Biochemist: What is the target, and where is the site?

Structural biologist: It is a ketopantoate reductase N-terminal domain-containing protein from Pseudomonadota, possibly just one domain of it. The site spans helices, strands and loops, and the design is a 90-residue minibinder. Every structure and binding outcome here is computed rather than measured.

Biochemist: The target sequence is MSKKIAVLGAGAIGSMISADLTEAGLDVTVIDQWPAQVEAMKANGLHIQFRDAELRIKARALHLCELASSNLMFDIVFLAVKGNDHRWLTEFIKPYLKSDGVLVGTQNGMNDDSIASIIGRERTIGCSMELSGEIFTPGLVQRNTSRSHT

The starting binder is SRASEIARRIAERLREKGYKAVAVLLGDDIALVLVFDASPEDVRDIMAEARRISGVDFRVVRERGGRPYAFPSAESRDDASANIHILAFR

Structure prediction before any mutation:
């Protein structure tokens, strides 16, 4: 197990990123503040429904408060949260980011300066995230695209 | 998407050369290639393969020892090559 990856945020974007990473066989932990989503992921894994296919993956899912007892430290954190949560969730995850780790993300790339002020520009990777999907039921992400589009 | 297709091709080619590489879709025309177990000496080779497949130049964002190597996509954000980022890790 060479690298530990966190996906912080389990909305539609974070869930789809988590599915790609987990399907690739990477060591992924999904962390979110939405209790129903975390519990659904713990119980049944994550279900991505495309127009022509389904993907079911099982990744470690944690409530925010569970990180402190987990003994996890991350090489890569994907920050997949709404803009108003970027700063406080970066502060939250900072103690769990390895000194040589990086935090990737922001919805628009416009939060890079705010994130860099917290963890240092050397650990901040600006990357837009604009995936489309809906979550009407916890644990299920619906996409209106074919599986091959991903 | 074009970004997804190009990123998958880059990751596949890098895997053929012995790297552990993964493509991740971040948006309709935004993709990420993660490359693991890459030494600083590998960065030039990784960039050369990415250029060959995508048709655009990549820049090294991080080149300090012990740190991840990050490559924003080429300066041409609005060209046909899509927005692709490459992160290489030791």
């Amino acid at each position: 197990m060479s690298k530990k990856i966190a996906v912080l945020g389990a909305g539609a974007i974070g869930s789809m990123i988590s599915a790609d990473l987990t399907e690739a066989g990477l060591d992924v932990t999904v962390i979110d503040q939405w209790p129903a989503q975390v519990e659904a992921m713990k119980a049944n894994g994550l279900h991505i429904q495309f127009r022509d296919a389904e993907l079911r993956i099982k990744a470690r899912a944690l409530h925010l408060c569970e990180l402190a007892s987990s003994n996890l430290m991350f090489d890569i954190v994907f920050l997949a949260v709404k803009g108003n949560d970027h700063r406080w969730l970066t502060e939250f995850i900072k103690p769990y980011l390895k000194s040589d780790g990086v935090l990737v993300g922001t919805q628009n790339g416009m939060n890079d300066d705010s994130i860099a002020s917290i963890i240092g520009r050397e650990r901040t990777i600006g990357c837009s995230m604009e995936l489309s999907g809906e979550i009407f039921t916890p644990g299920l992400v619906q996409r209106n695209t074919s599986r091959s589009h991903t | 998407s074009r970004a997804s297709e190009i990123a998958r091709r880059i990751a596949e080619r890098l895997r053929e050369k012995g790297y552990k590489a993964v493509a991740v879709l971040l948006g309709d025309d935004i993709a990420l290639v993660l490359v693991f177990d890459a030494s600083p000496e590998d960065v030039r080779d990784i960039m050369a393969e990415a250029r060959r497949i995508s048709g655009v130049d990549f820049r090294v964002v991080r080149e300090r020892g012990g740190r991840p190597y990050a490559f924003p996509s080429a300066e041409s954000r609005d060209d046909a090559s899509a927005n692709i980022h490459i992160l290489a890790f030791r």

What happens in the opening round, with R62K, R64E and R90E?

Structural biologist: Predicted binding is sharply reduced. Binder Lys62 keeps hydrogen bonds to the backbone of target Arg121 and Thr124 but loses Glu122. The binder's Glu64 makes no steady contact, and its Leu26 loses a backbone bond to target Glu130. An acid near target Glu122 may be repelled, though no swap is isolated. The start remains the running best.

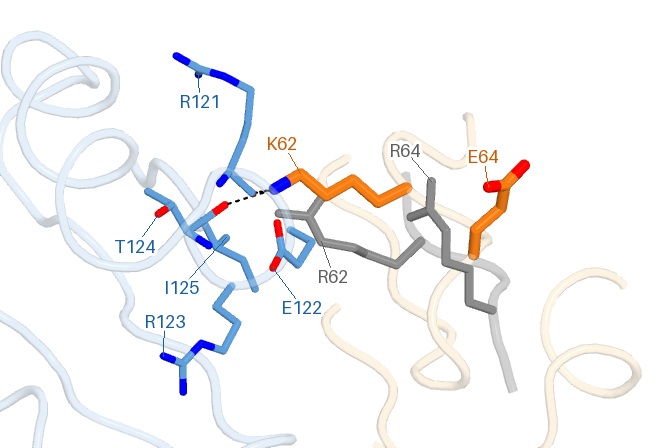
R62K and R64E near target Arg121, Glu122 and Thr124, with old side chains gray, new ones orange and target residues blue. In every panel, a dashed line is a polar contact in that particular model; some don't hold up in repeat predictions, and the text doesn't count them.

Biochemist: And L25Q with R62K?

Structural biologist: Predicted binding is improved, and both carry forward. Like the leucine, binder Gln25 bonds through its backbone to target Asp20 and lies against Leu131 and Thr150. Lys62 behaves as in the previous round, while binder Arg64 and Arg67 settle against target Glu122 and Asp100, respectively. Glutamine may suit this partly polar spot, but the credit is shared.

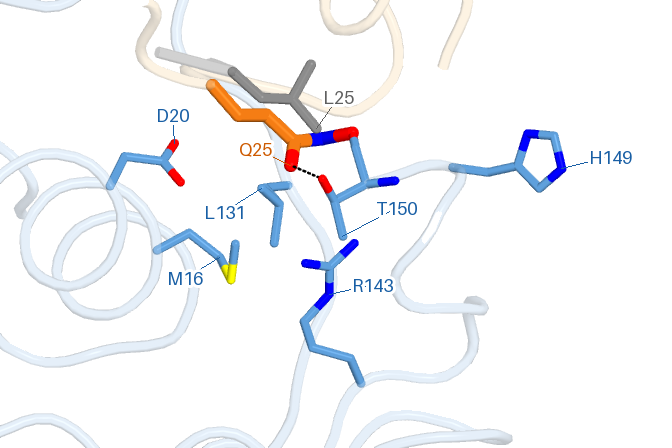
L25Q beside target Asp20, Leu131 and Thr150.

Biochemist: What about I30Q, S73R and F89Y?

Structural biologist: They leave predicted binding greatly reduced, with no reliable pose. Binder Ile30 had rested on target Ser128, and Phe89 on target Ile76 and Val102, while Ser73 had no steady partner. Losing a hydrophobic strand residue at 30 could matter, but these swaps cannot be separated here.

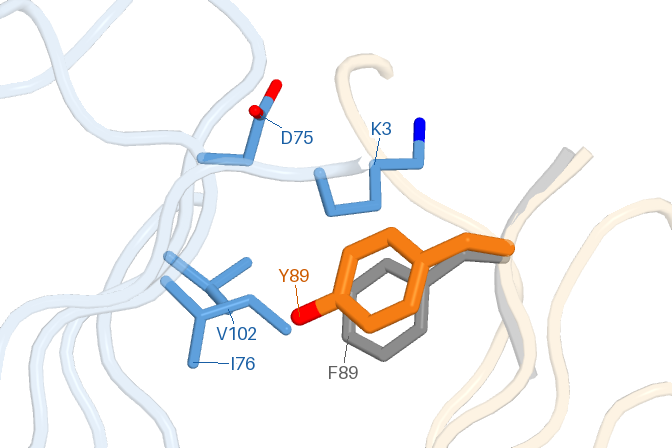
F89Y laid onto the earlier pose, near target Lys3, Asp75, Ile76 and Val102.

Biochemist: How do V22T, K62R and H85Y fare?

Structural biologist: Predicted binding is much reduced, and the pose shifts. Binder Thr22 loses valine's contacts with target Ala24 and Leu26, and Arg62 no longer holds the target backbone. Binder Tyr85 stays on target Cys127 and adds a hydrogen bond to the Ser128 backbone. A polar group at 22 may fit its hydrophobic neighbours poorly.

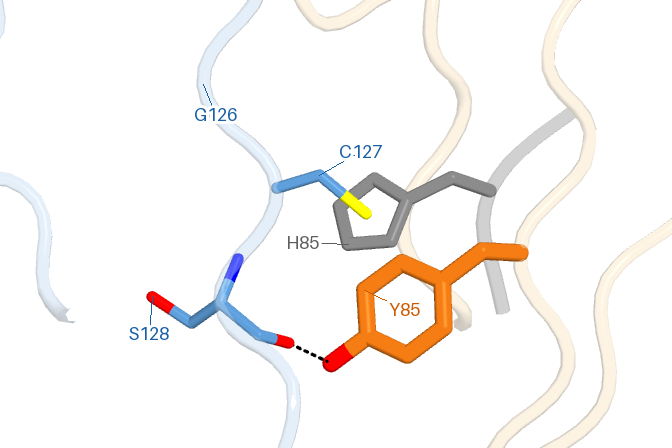
H85Y beside target Gly126, Cys127 and Ser128.

Biochemist: Suppose the swaps are S1P, R64I and R90N.

Structural biologist: Predicted binding is essentially unchanged, so none is kept. Binder Ile64 trades the salt bridge with target Glu122 for packing against Val102, Glu122 and Ile125. Binder Pro1 gives up hydrogen bonds to target His149 and Thr150 and touches Ser148. Binder Asn90 still bonds to target Lys3 through its backbone, which needs no arginine.

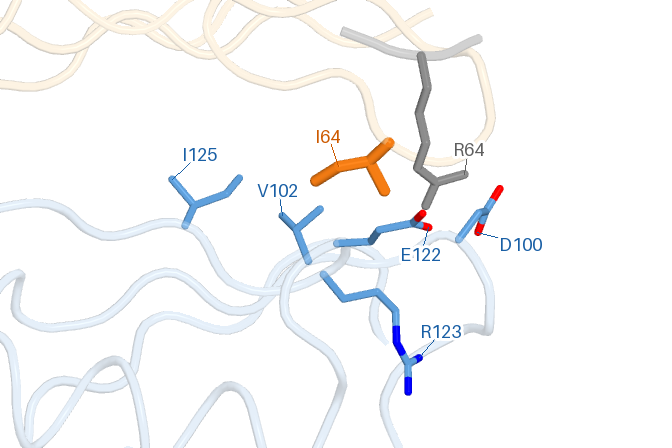
R64I near target Val102, Glu122 and Ile125, with the old binder laid onto the new pose.

Biochemist: And R67Q, L87K and F89Q?

Structural biologist: Predicted binding is heavily reduced, and no pose can be trusted. Binder Arg67 had contacted target Asp100 and Val102, Leu87 had covered target Ile125, and Phe89 target Ile76 and Val102. Putting charged or polar groups on that hydrophobic surface probably costs water contacts that nothing repays.

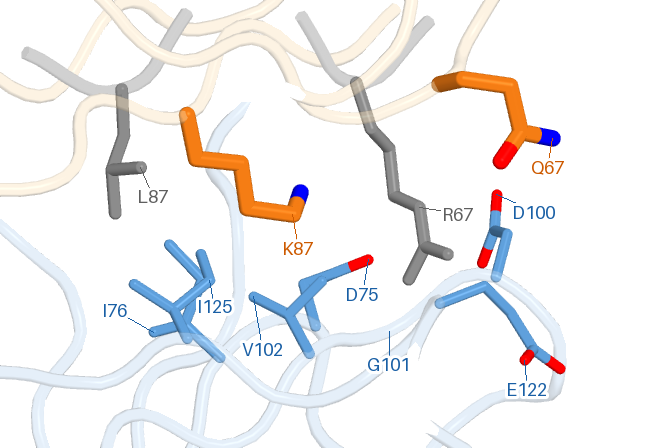
L87K and R67Q near target Asp100, Val102 and Ile125.

Biochemist: What do S4L and R64Y do?

Structural biologist: They leave predicted binding about unchanged, and the running best stands. Binder Leu4 loses serine's hydrogen bond to target Thr150. Binder Tyr64 replaces the salt bridge with a bond to the backbone of target Glu122, and leans on Val102 and Arg123. Position 64 seems to manage without a positive charge.

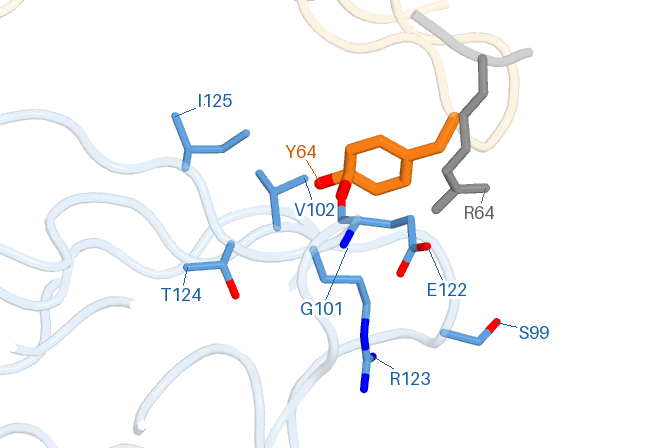
R64Y beside target Val102, Glu122 and Arg123.

Biochemist: How about Q25R, R64T and R67N?

Structural biologist: Again predicted binding is roughly unchanged, and nothing carries forward. Binder Arg25 keeps the backbone bond to target Asp20 but leaves Leu131 and Thr150. Binder Thr64 bonds to the backbone of target Glu122 in place of the salt bridge, and Asn67 retains the bond to target Asp100 without arginine's packing.

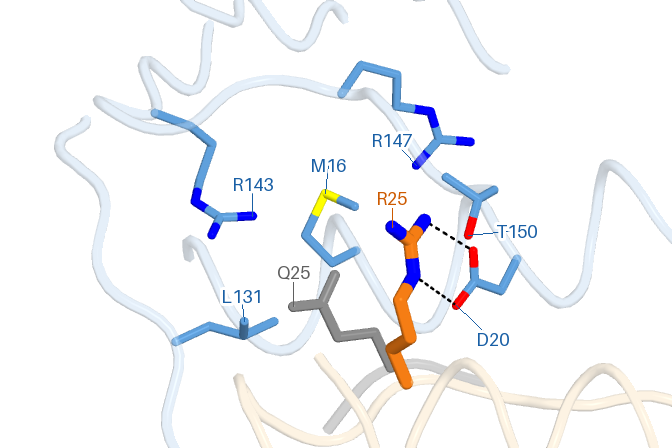
Q25R near target Asp20, Leu131 and Thr150.

Biochemist: And with V24N, R67K and L87S?

Structural biologist: Predicted binding is severely reduced, with no dependable pose. Binder Val24 had nestled against target Ile17 and Leu21, and Leu87 against target Ile125. Making both polar is a likelier cause than the conservative swap at binder 67, beside target Asp100, although that is an inference.

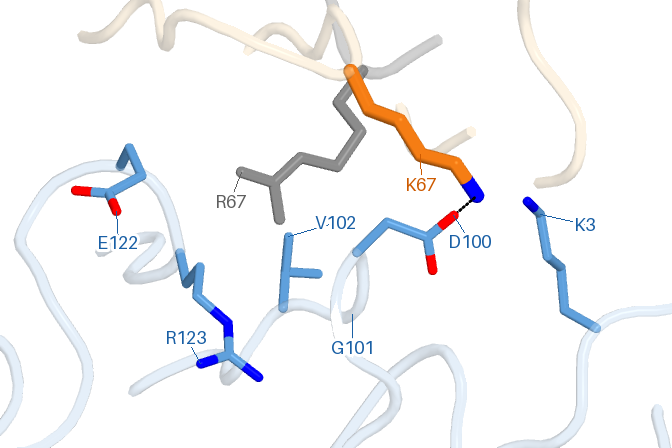
R67K near target Asp100, Gly101 and Val102.

Biochemist: What comes of G27L, D28R and R67K?

Structural biologist: A large reduction in predicted binding, and a shifted pose. Binder Asp28 had a backbone bond to target Glu130 and a salt bridge to Arg143. Arg28 loses both and only grazes Arg143, plausibly because like charges repel. Binder Leu27 reaches target Ile13, while Lys67 lets go of target Asp100.

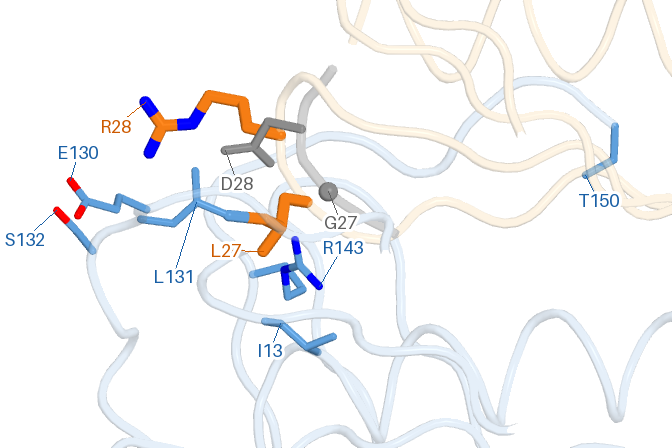
D28R and G27L near target Ile13, Glu130 and Arg143.

Biochemist: What about S1G, Q25F and H85L?

Structural biologist: Predicted binding is strongly reduced, and the pose is uncertain. Binder Ser1 had bonded to target His149 and Thr150, Gln25 to target Asp20, and His85 had touched target Cys127. A rigid ring at 25 might crowd the site, but the contacts do not identify a cause.

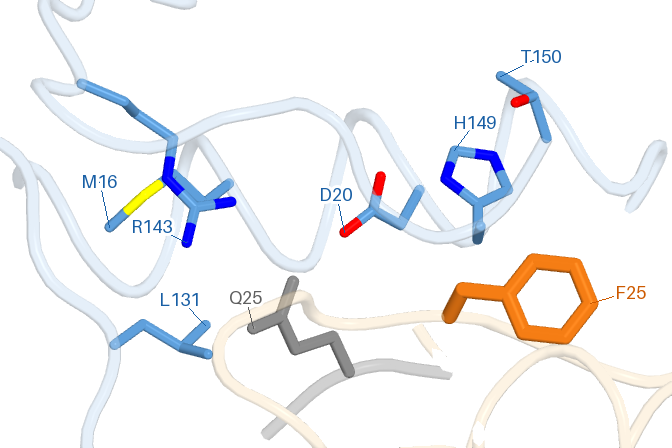
Q25F beside target Asp20, Leu131 and Thr150.

Biochemist: And F36G with L87Q?

Structural biologist: Here predicted binding is drastically reduced, without a credible pose. Glycine removes the binder ring that lay on target Lys3, Leu26 and Ile76, and may weaken the binder's strand. Glutamine is yet another polar replacement for binder Leu87, facing target Ile125, that accompanies a lost pose, though always alongside other swaps.

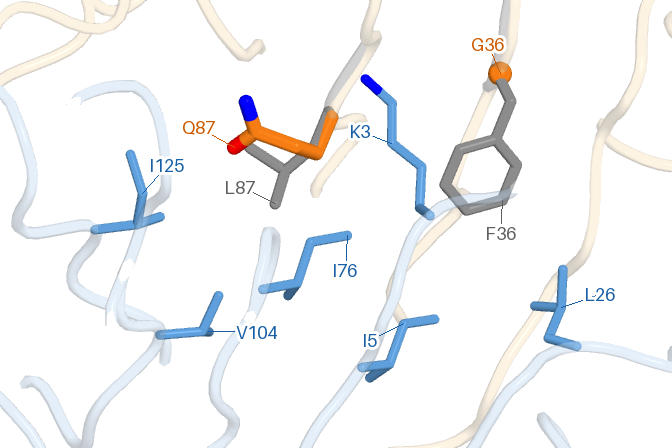
F36G and L87Q laid onto the earlier pose, near target Leu26, Ile76 and Ile125.

Biochemist: How do Q25L, D28E and R67L turn out?

Structural biologist: Predicted binding is reduced. Binder Glu28 preserves aspartate's backbone bond to target Glu130 and salt bridge to Arg143. Binder Leu25 keeps its bond to target Asp20 but comes off Leu131 and Thr150, and Leu67 loses target Asp100 and Val102. The lost contacts point more to 25 and 67 than to 28.

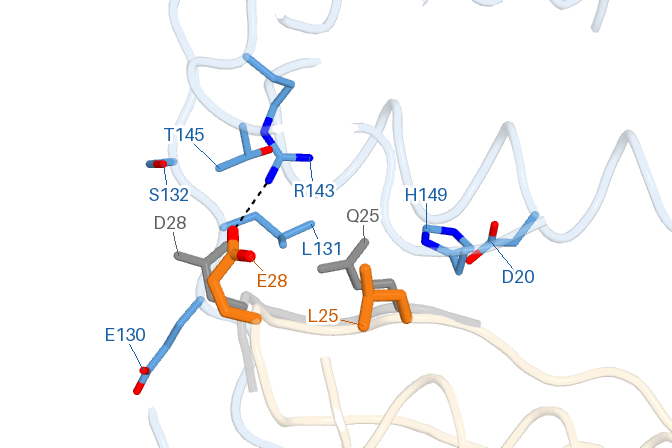
Q25L and D28E near target Asp20, Glu130 and Arg143.

Biochemist: And R8K, D28G and F36Y?

Structural biologist: Predicted binding is far reduced, with no convincing pose. Binder Arg8 had only brushed target Thr150. Gly28 cannot form the salt bridge to target Arg143, and Tyr36 brings a hydroxyl to where phenylalanine met target Leu26 and Ile76. Either could be costly.

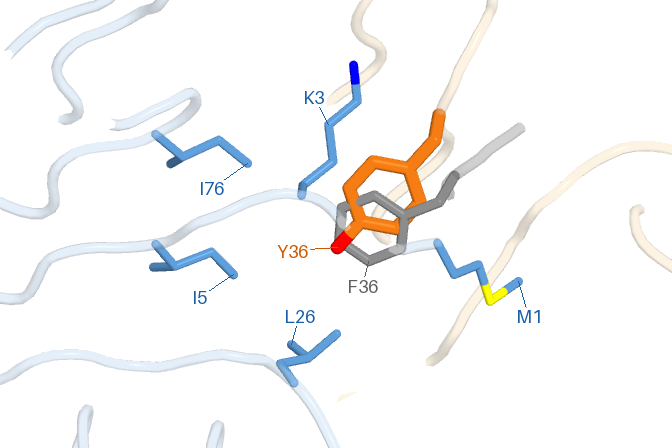
F36Y near target Lys3, Leu26 and Ile76.

Biochemist: What about F36L, H85Y and F89Y?

Structural biologist: Predicted binding is improved, making this the running best. Binder Leu36 stays on target Lys3 and Leu26, while binder Leu34 takes over target Ile76. Tyr85 keeps target Cys127 and adds hydrogen bonds to Ser128. Tyr89 retains target Ile76 and Val102, and bonds to Asp75 and the Asp100 backbone. Tyrosine seems to suit hydrophobic patches with polar rims. Both tyrosines appeared in earlier losing rounds, which suggests their companion swaps or context were responsible.

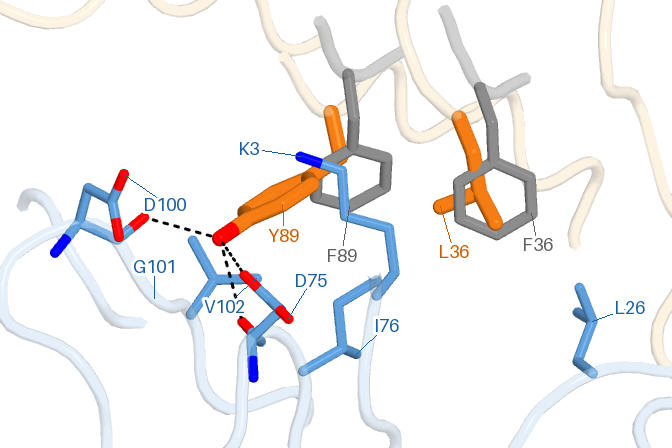
F89Y and F36L near target Lys3, Leu26, Asp75, Ile76 and Val102.

Biochemist: And D28E, P72I and S73R?

Structural biologist: These give improved predicted binding, and all carry forward. Binder Glu28 keeps aspartate's contacts with target Glu130, Leu131 and Arg143, and with the Ser132 backbone though not its side chain. Neither Ile72 nor Arg73 touches the target steadily, but neighbouring binder Phe71 gains target Gly126. Replacing proline may regularize that strand, though the contacts do not settle it.

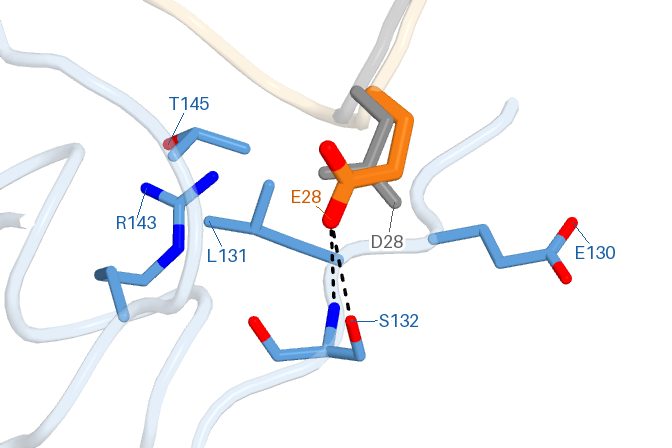
D28E beside target Glu130, Leu131, Ser132 and Arg143.

Biochemist: How do V22L, R73Q and R90I do?

Structural biologist: Predicted binding is reduced despite new contacts. Binder Leu22 adds target Leu21 and Leu26 to Ala24, and Gln73 reaches target Ile125 and Gly126. However, binder Ile90 loses the backbone bond to target Lys3, binder Asp37 loses its salt bridge to that lysine, and Phe71 leaves target Gly126. Those losses may outweigh the gains.

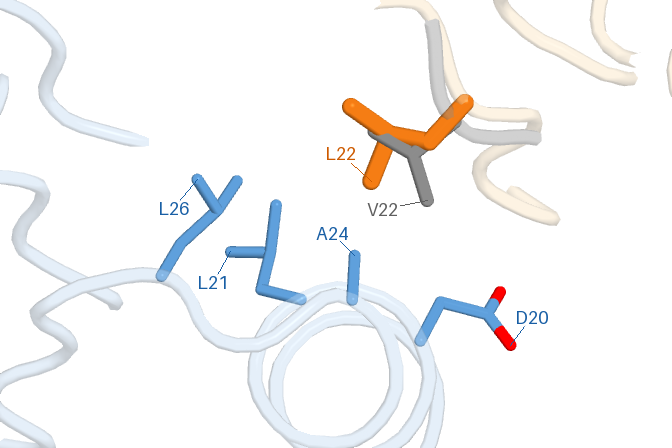
V22L beside target Leu21, Ala24 and Leu26.

Biochemist: What happens with R8L, E28G and K62Y?

Structural biologist: Predicted binding is greatly reduced. Binder Gly28 keeps only the backbone bond to target Glu130, losing Leu131, Ser132 and Arg143. Binder Tyr62 abandons target Arg121 and Thr124 for Ile125 and Gly126, and Leu8 loses a faint touch on target Thr150. Every round removing the acid at 28 fares badly, suggesting the salt bridge matters.

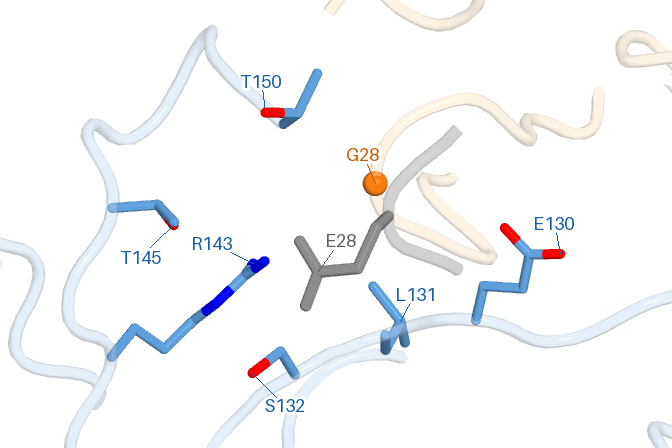
E28G near target Glu130, Leu131, Ser132 and Arg143.

Biochemist: And G27D with Y89R?

Structural biologist: Predicted binding is steeply reduced. Binder Arg89 bonds to the backbone of target Asp75 and Asp100, but lacks the ring's packing on Lys3, Ile76 and Val102. Binder Asp27 presses against target Glu130 and Leu131, which glycine only skimmed, and binder Leu26 loses its backbone bond to Glu130. Crowding or charge repulsion may contribute.

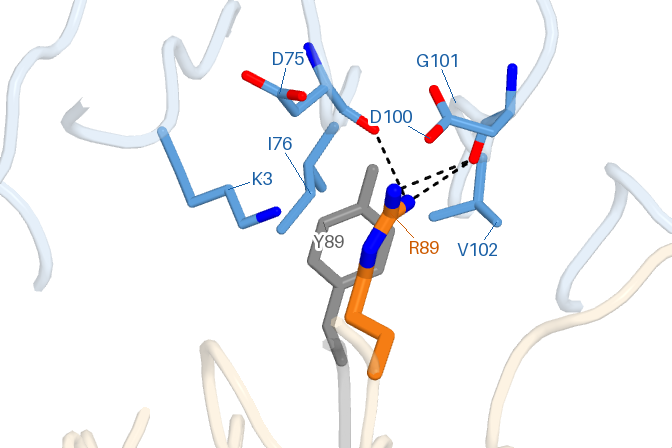
Y89R near target Asp75, Ile76, Asp100 and Val102.

Biochemist: Which design is best overall?

Structural biologist: The one carrying L25Q, D28E, F36L, R62K, P72I, S73R, H85Y and F89Y. Its predicted binding is greatly improved over the start, and its modelled interface is confident.

Its sequence is SRASEIARRIAERLREKGYKAVAVQLGEDIALVLVLDASPEDVRDIMAEARRISGVDFRVVKERGGRPYAFIRAESRDDASANIYILAYR

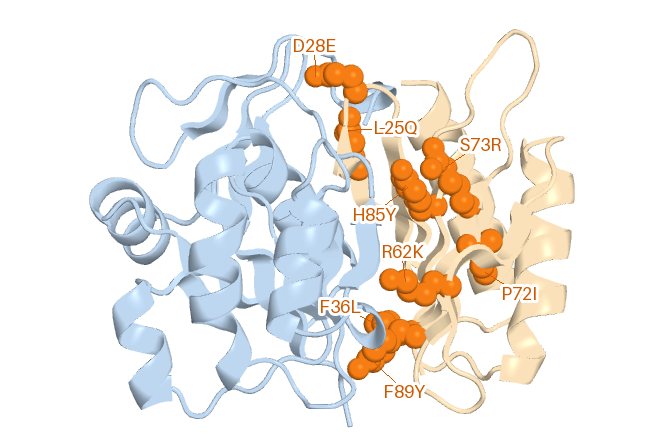
The final complex, with the target pale blue, the binder pale orange and side chains differing from the start as orange spheres.

Biochemist: So what does this target want from a binder?

Structural biologist: The predictions favor a hydrophobic sheet face with polar anchors around it, bearing in mind that swaps always came in groups. Binder Val22, Val24 and Leu26 cover target Ala24, Ile17 and Met129, while leucines at 32, 34 and 36 meet target Phe78, Ile76 and Leu26. Binder Tyr69 and Phe71 lie on target Ile125, and positions 30 and 87 seem best left hydrophobic.

For anchors, they favor an acid at binder 28 facing target Arg143, lysine at 62 against the backbone of target Arg121 and Thr124, and tyrosines at 85 and 89 for target Ser128 and Asp75. Backbone bonds to target Asp20, Glu130 and Lys3 are worth preserving. Binder 64 accepts varied side chains, though perhaps not an acid. The predictions disfavor polar swaps at binder 22, 24, 30 and 87, replacing Gly27, removing the acid at 28, glycine or tyrosine at 36, and losing the ring at 89.